Lecture notes: what an aspartate-centred site asks of an antibody

The most distinctive residue in this site is an aspartate on a loop, an acid that the starting antibody meets from both of its chains. The target is a PqqD family peptide chaperone of the HPr-rel-A system, from an unclassified Sphingobium. Nothing here has been measured at the bench: structures and effects on binding alike are computed.

Target sequence: MTVPTRYRAAPATDLIVRALDDITLIYHRPSSQTHMVASPVPEILDALRTTPLTAPLPEREGPGVGSERSEPPAHATQTPAQILTTLSTHFDLGDPATARPVIAAHLEEMVALGLIHRA
Starting antibody, heavy chain (HC) then light chain (LC): VH: EVQLQQSGPELVKPGASVKVSCKASGYTFTFFDMYWVKQSHGKSLEWIGYILDSFGIISYNQKFKGKATLTVDKSSSTAFMHLNSLTSEDSAVYYCARRYSVSIFGYAYWGQGTSVTVSS VL: DIVLTQSPASLAVSLGQRATISCKASQSLLIGGIILLNWYQQKPGQPPKLLIYANSNRFSAIPARFSGSGSGTDFTLNIHPVQEEDAATYYCQQSVSYPYTFGGGTKLEIK

Co-folded model of the target and the binder:
């Protein structure tokens, strides 16, 4: 397989998140479903949501310099490898070749719960 | 298949320490939490704590803080529970256990148990 | 700590009949529309076996004769029809707050 699956977090306005001790409750407004999840699901979801949008292109400003308004940024799509890179800035996840398939498996579980989407 | 294999029975004197091991196979060990549970003879089960090593998470039941220390060895896929300053109240069967998945919160996978007997 | 009180402490049930096991919590186990209670079966010399999670969901290959129900603070495990292999001790367990706690257990005997 030459093209890895890409994932995008559900819009933040679609989810209500309530952390308990080692359990996180996530209410998905469109489906009216509540899910119980444990680590590392909340951490993966945060990584998908906290990846910054591409910075404005350095060579160009849009028409109406300095007055541009835009919609809230959409979540970028990411591969398991990109998500692993983000998580590894905060956590010791070991050998990337071992960690990537596990992250991919968690991502598919999160798709099944409606917390994220395949792009 | 997921398997949790615990170390053998321990007979120890009061005041000593013991280290119970739980070797995991059939999954990527460090991405799932490992729970530790105590069952005194003829009694119910008590949660001791858990460890999710890759994410730096360790949590203890307050009753066992200072008594139990949870660690892992990634290279051997083995979790450890160290119990210190043993008394007769620490005599029990100790289990390691793992949740089925990140979204099903029952403990589906259990070690066979390690009997610890503290005798004077 | 959330206290889980199981009753009866033991019961004897004839083959094919219904066993009813109660678990009462000292506070609500309902959080966000989800009931954070599990049921386990334990036979002598063996670790616990997960039967029911989140109050009413049978785990994996658990037979349909096992069912969980209840709300708020009062929960029930039903076994119907009871079979020889169901002789065991049954525990409820909550995952609402630390420390997670178990009920005192109910021993089921087959007559």
């Amino acid at each position: 397989m030459t093209v890895p699956t890409r994932y995008r977090a559900a819009p933040a306005t679609d989810l209500i998140v309530r952390a308990l001790d080692d359990i996180t409750l996530i209410y998905h407004r469109p489906s009216s479903q509540t899910h119980m999840v444990a680590s590392p699901v909340p951490e993966i979801l945060d990584a998908l949501r906290t990846t910054p949008l591409t910075a404005p292109l350095p060579e160009r400003e849009g028409p109406g310099v300095g007055s541009e308004r835009s919609e809230p940024p959409a979540h970028a799509t990411q591969t398991p490898a990109q998500i692993l890179t983000t998580l590894s800035t905060h956590f010791d996840l070991g050998d990337p070749a071992t960690a990537r398939p596990v992250i991919a498996a968690h991502l598919e579980e999160m798709v099944a719960l409606g917390l994220i989407h395949r792009a | 298949e997921v398997q949790l294999q615990q170390s053998g029975p321990e007979l120890v004197k009061p005041g000593a320490s013991v280290k119970v091991s739980c070797k995991a196979s059939g999954y990527t060990f460090t991405f799932f939490d490992m729970y530790w549970v105590k069952q005194s003879h003829g009694k119910s089960l008590e949660w001791i704590g858990y460890i999710l090593d890759s994410f730096g998470i360790i949590s203890y039941n307050q009753k066992f803080k200072g008594k139990a220390t949870l660690t892992v060895d990634k290279s051997s896929s083995t979790a450890f529970m160290h119990l210190n300053s043993l008394t007769s109240e620490d005599s029990a069967v100790y289990y390691c256990a793992r949740r089925y998945s990140v979204s099903i919160f029952g403990y589906a996978y259990w070690g066979q148990g390690t009997s610890v007997t503290v005798s004077s | 700590d959330i206290v889980l009180t199981q009753s009866p402490a033991s019961l004897a049930v004839s083959l094919g009949q219904r066993a009813t096991i109660s678990c009462k919590a000292s506070q609500s186990l309902l959080i966000g529309g989800i009931i954070l209670l599990n049921w386990y079966q334990q036979k002598p010399g063996q670790p616990p076996k997960l039967l029911i999670y989140a109050n009413s969901n049978r785990f994996s290959a658990i037979p349909a004769r096992f069912s969980g129900s209840g709300s708020g603070t009062d929960f029930t495990l039903n076994i119907h029809p009871v079979q020889e292999e169901d002789a065991a001790t049954y525990y409820c367990q909550q995952s609402v707050s630390y420390p997670y706690t178990f009920g005192g257990g109910t021993k089921l005997e087959i007559k």

Numbering runs sequentially along each chain, not by an antibody scheme. The aspartate is target Asp22. In the starting model HC Arg99 forms a salt bridge with it, and HC Tyr35 and LC Tyr100 hydrogen-bond to it. Around it lie nonpolar surfaces: the strand residues Ile23, Met36 and Val37, the loop residues Pro40 and Leu93, and a helix carrying Ala99, Val102 and His106. Each mutant below is compared with the incumbent, the best design so far.

The first mutant has valine in place of HC Phe55, in CDR-H2, and is predicted to bind much more weakly. The phenylalanine rests against target Pro40, Glu43, Phe91 and Leu93. The valine mutant has no trustworthy modelled pose, so its contacts can't be read; the smaller side chain probably fills this pocket poorly. Phe55 stays.

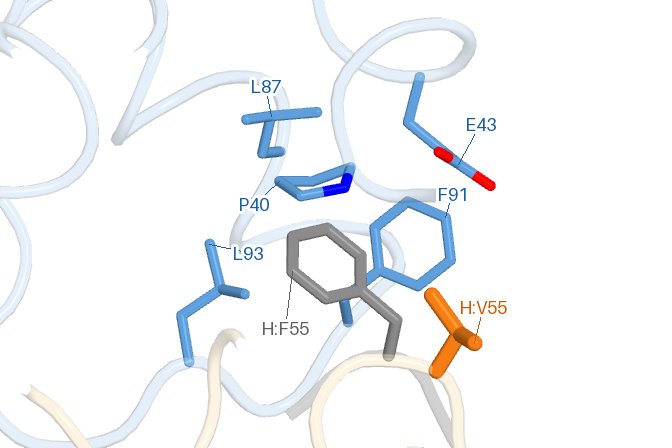
HC Phe55 (gray) and its valine replacement (orange), with target residues Pro40, Glu43, Phe91 and Leu93 in blue. Throughout, dashed lines are the polar contacts of just the one model drawn; the text goes by what most predictions agree on, which may be fewer bonds.

Next comes tyrosine in place of HC Ser103, in CDR-H3. This mutant is predicted to bind better and becomes the incumbent. The serine touches only target Leu113, whereas the tyrosine lies against Val37, Glu109 and Leu113 and hydrogen-bonds to Glu109. A few contacts elsewhere are lost, but the larger aromatic surface plausibly outweighs them.

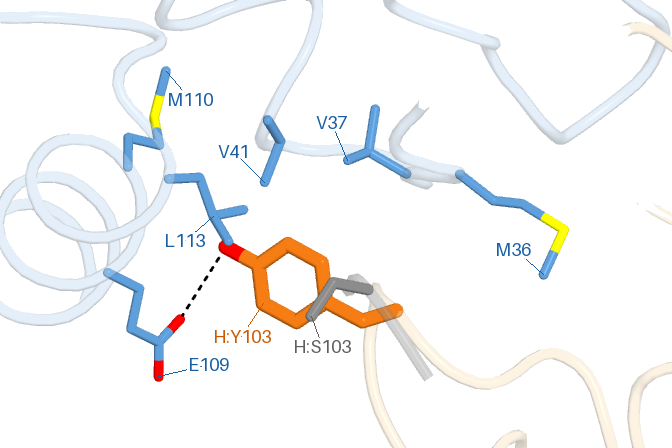
HC Ser103 replaced by tyrosine, near target residues Val37, Val41, Glu109 and Leu113.

In CDR-L1, lysine in place of LC Gly32 leaves predicted affinity about unchanged, so the glycine stays. Glycine makes only slight contact with target Leu25 and Thr34. Lysine reaches Leu25 but brings its positive charge near that of Arg18, which may offset the gain.

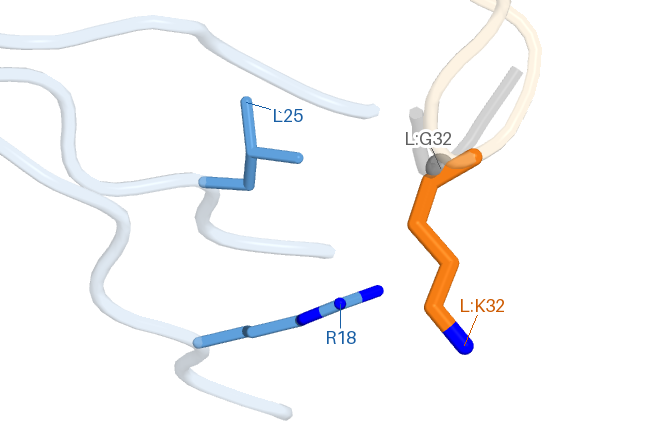
LC Gly32 replaced by lysine, near target residues Arg18 and Leu25.

A double mutant carries leucine in place of LC Ile31 and tyrosine in place of LC Leu36. It scores below the incumbent in the predictions, and neither mutation is kept. Leu31 keeps target Leu25 but loses Leu20; Tyr36 still rests on Met36. Nearby, LC Ile34 loses Met36 and the backbone of LC Tyr98 loses its hydrogen bond to Asp21. The two mutations can't be judged separately.

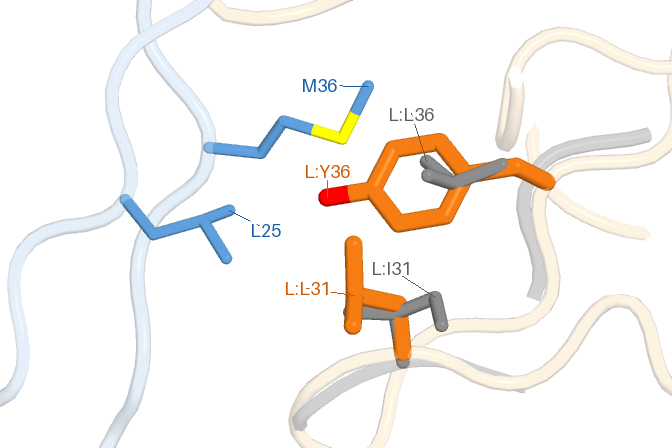
LC Ile31 replaced by leucine and LC Leu36 by tyrosine, near target residues Leu25 and Met36, with the old binder laid onto the new pose.

Aspartate in place of LC Gly32 is expected to be a binder of about equal strength, and the incumbent stands. The new side chain forms a salt bridge with target Arg18 and touches Leu25. Since lysine, of opposite charge, fares much the same, charge seems to count for little here.

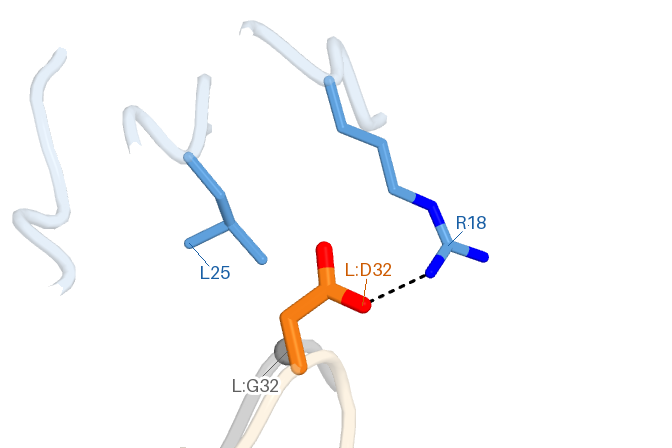
LC Gly32 replaced by aspartate, near target residues Arg18 and Leu25.

With glutamate in place of HC Phe31, in CDR-H1, predicted affinity decreases greatly, and Phe31 is retained. The phenylalanine lies against target Pro40, Leu93, Ala99, Val102 and Ile103. Glutamate keeps only Val102 from that set and adds a hydrogen bond to His106. A charged side chain is likely a poor match for so nonpolar a patch.

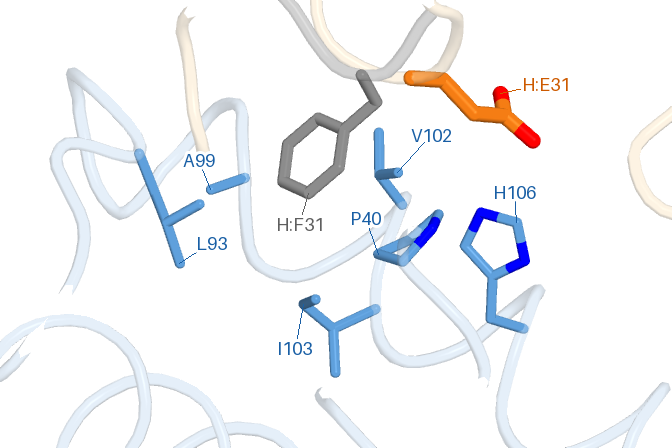
HC Phe31 replaced by glutamate, near target residues Pro40, Leu93, Ala99, Val102, Ile103 and His106.

Tyrosine in place of HC Ser54, in CDR-H2, gives a mutant predicted to bind far more weakly; the serine remains. Both residues share a backbone-to-backbone hydrogen bond with target Asp92. The tyrosine even gains contacts with Ser39, Pro40 and Leu93, while neighbouring HC Phe55 loses Leu93. The added bulk may crowd that phenylalanine, though the contacts alone don't account for so large a drop.

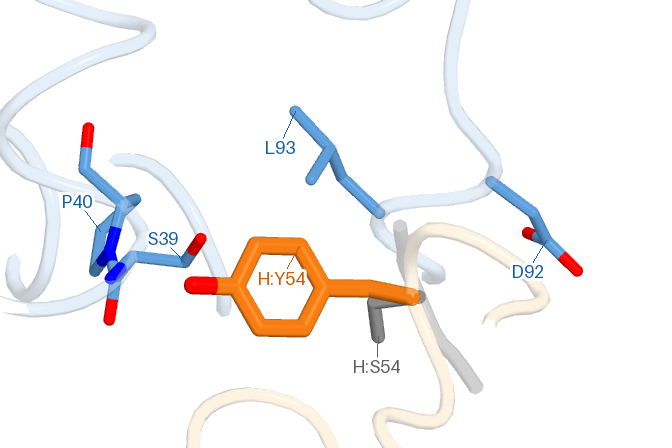
HC Ser54 replaced by tyrosine, near target residues Ser39, Pro40, Asp92 and Leu93.

The mutant with lysine in place of HC Phe105, in CDR-H3, scores far below the incumbent in the predictions and is dropped. Phe105 covers target Ile23, Met36, Val37 and Ala38. Lysine keeps the first two and gains a salt bridge with Asp22, which evidently isn't enough; a charged group probably suits this nonpolar strand badly.

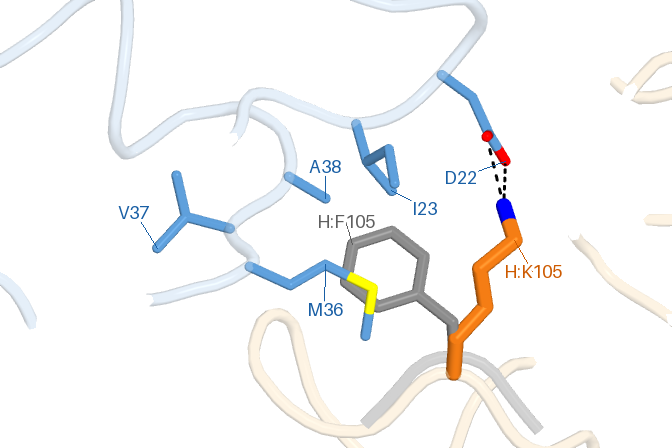
HC Phe105 replaced by lysine, near target residues Asp22, Ile23, Met36, Val37 and Ala38.

Another double mutant has threonine in place of HC Phe31 and phenylalanine in place of HC Tyr103. It is predicted to bind much worse, and the incumbent stays. Thr31 touches only target Val102. Phe103 keeps Val37, Glu109 and Leu113 and adds Val41, but has no hydroxyl to hydrogen-bond to Glu109. The loss of aromatic surface at 31 may weigh heavily, yet the shares can't be separated.

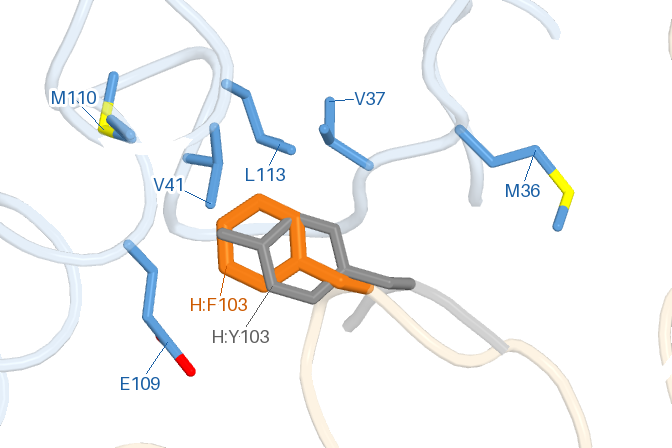
HC Tyr103 replaced by phenylalanine, near target residues Val37, Val41, Glu109 and Leu113.

Tyrosine in place of HC Phe31 is expected to make a weaker binder, so the phenylalanine again stays. Though still aromatic, the tyrosine makes only faint contact with target Ser39 and Pro40 and leaves the helix. Its polar hydroxyl may be unwelcome in this nonpolar patch.

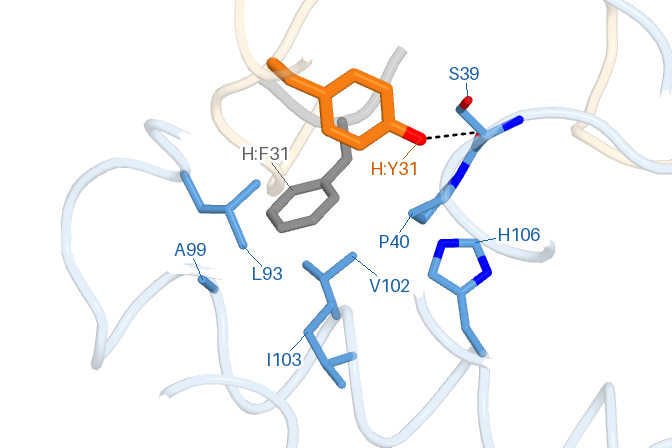
HC Phe31 replaced by tyrosine, near target residues Ser39, Pro40, Leu93, Ala99, Val102 and Ile103.

For glutamine in place of HC Ser54, predicted affinity decreases, and the serine is kept. The backbone bond with target Asp92 survives and glutamine gains Leu93, so the contacts don't explain the loss. Like tyrosine, glutamine is larger than serine, which hints that size matters here.

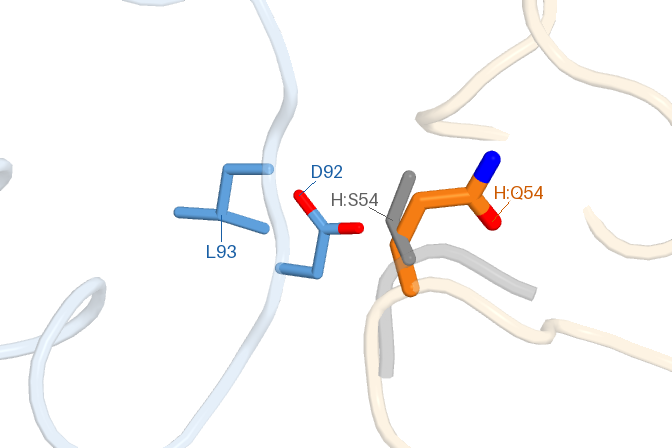
HC Ser54 replaced by glutamine, near target residues Asp92 and Leu93.

Leucine in place of LC Gly32 is predicted to bind more tightly, and this mutant becomes the incumbent. Leucine rests on target Leu25, and its backbone hydrogen-bonds to Thr34. A nonpolar side chain probably suits Leu25 better than the charged ones did.

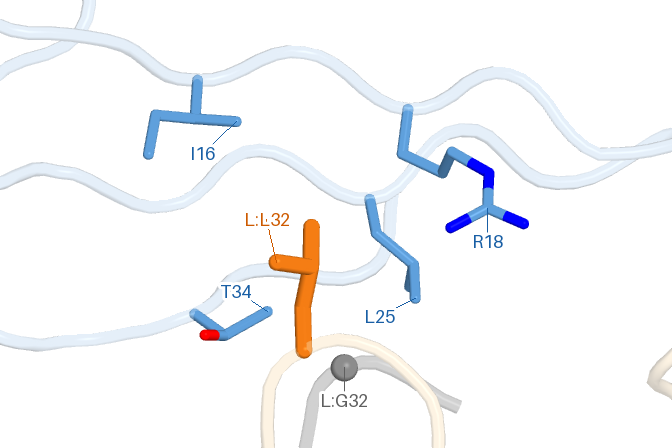
LC Gly32 replaced by leucine, near target residues Ile16, Arg18, Leu25 and Thr34.

The next mutant pairs asparagine in place of HC Tyr50, in CDR-H2, with tyrosine in place of LC Leu32. It scores level with the incumbent in the predictions, and neither mutation is adopted. Asn50 hardly meets target Asp22, which Tyr50 rests against. Tyr32 keeps Leu25 and the backbone bond to Thr34, and adds a hydrogen bond to Arg18. Gain and loss may cancel, but the pair can't settle it.

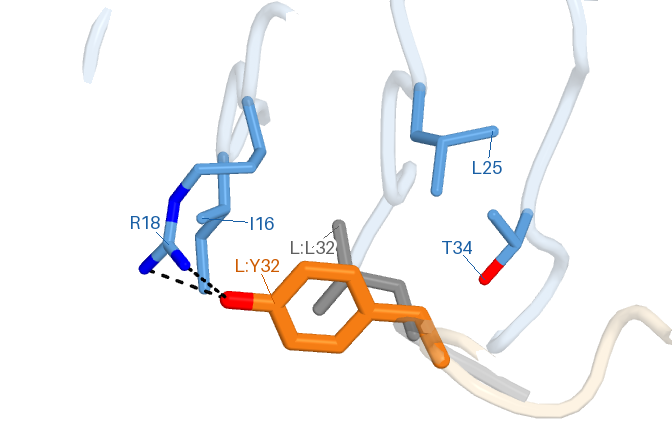
LC Leu32 replaced by tyrosine, near target residues Ile16, Arg18, Leu25 and Thr34.

A further pair puts asparagine in place of both HC Phe55 and LC Ile34, the latter in CDR-L1. The mutant is predicted to bind far more weakly, and both original residues stay. Asn55 keeps only target Phe91, while Asn34 touches Leu25 and Met36. Small polar side chains likely serve these nonpolar surroundings poorly, though the blame can't be divided.

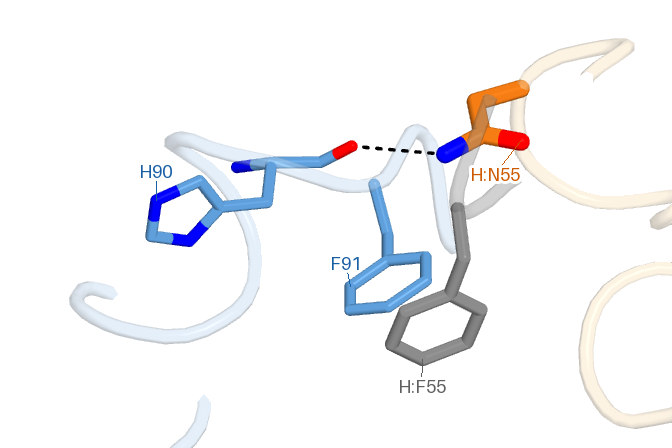
HC Phe55 replaced by asparagine, near target residues His90 and Phe91, with the old binder laid onto the new pose.

Two CDR-H3 mutations then come together: alanine in place of HC Val102 and valine in place of HC Phe105. The mutant is expected to be a stronger binder and becomes the incumbent. Ala102 keeps its backbone pairing with target Ala38 but gives up side-chain contact with Ala38, Val41 and His106. Val105 keeps Ile23 and Met36. Contacts mostly shrink, so they don't explain the gain, nor can it be assigned to either mutation.

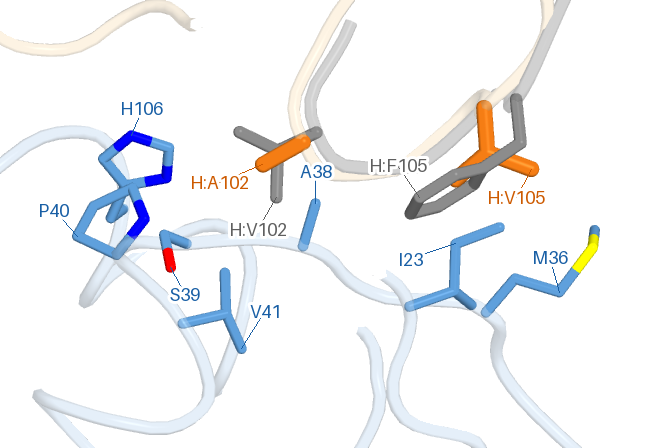
HC Val102 replaced by alanine and HC Phe105 by valine, near target residues Ile23, Met36, Ala38, Val41 and His106.

The trials end here, and this last incumbent is the best design overall. It carries HC Ser103 to tyrosine, LC Gly32 to leucine, HC Val102 to alanine and HC Phe105 to valine, and is predicted to bind far better than the starting antibody.

Final design, HC then LC: VH: EVQLQQSGPELVKPGASVKVSCKASGYTFTFFDMYWVKQSHGKSLEWIGYILDSFGIISYNQKFKGKATLTVDKSSSTAFMHLNSLTSEDSAVYYCARRYSAYIVGYAYWGQGTSVTVSS VL: DIVLTQSPASLAVSLGQRATISCKASQSLLILGIILLNWYQQKPGQPPKLLIYANSNRFSAIPARFSGSGSGTDFTLNIHPVQEEDAATYYCQQSVSYPYTFGGGTKLEIK

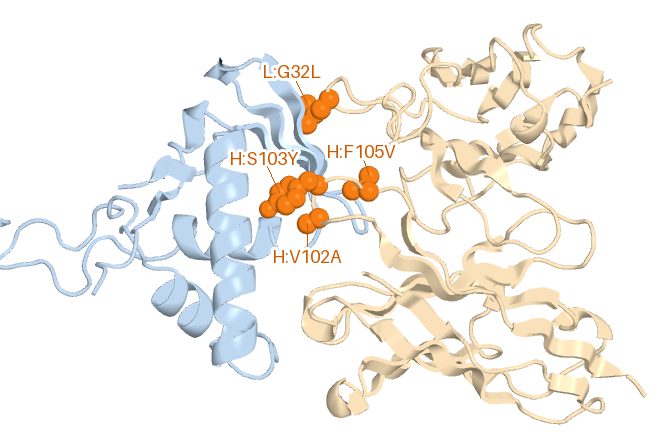
The whole final complex, with the target in pale blue, the binder in pale orange and the changed side chains as orange spheres.

What does this target want from a binder? The predictions favor phenylalanine at HC 31, against Pro40, Leu93 and the helix: glutamate and even tyrosine lose there. They also favor phenylalanine at HC 55, where valine fails alone and asparagine fails in a pair. HC 54 should stay small, since both larger side chains lose. At HC 103 tyrosine beats serine; whether its hydroxyl matters is unresolved. HC 105 should be nonpolar and uncharged: lysine fails, while valine is accepted alongside alanine at 102. At LC 32 leucine is favored over glycine, and charge of either sign adds nothing. The contacts with Asp22 from HC Tyr35, HC Arg99 and LC Tyr100 persist in the final model and are sensible to keep, though no trial tests them. Above all, avoid trading nonpolar surface for a new polar contact: at HC 31 and HC 105, a gained hydrogen bond or salt bridge doesn't rescue the predicted loss.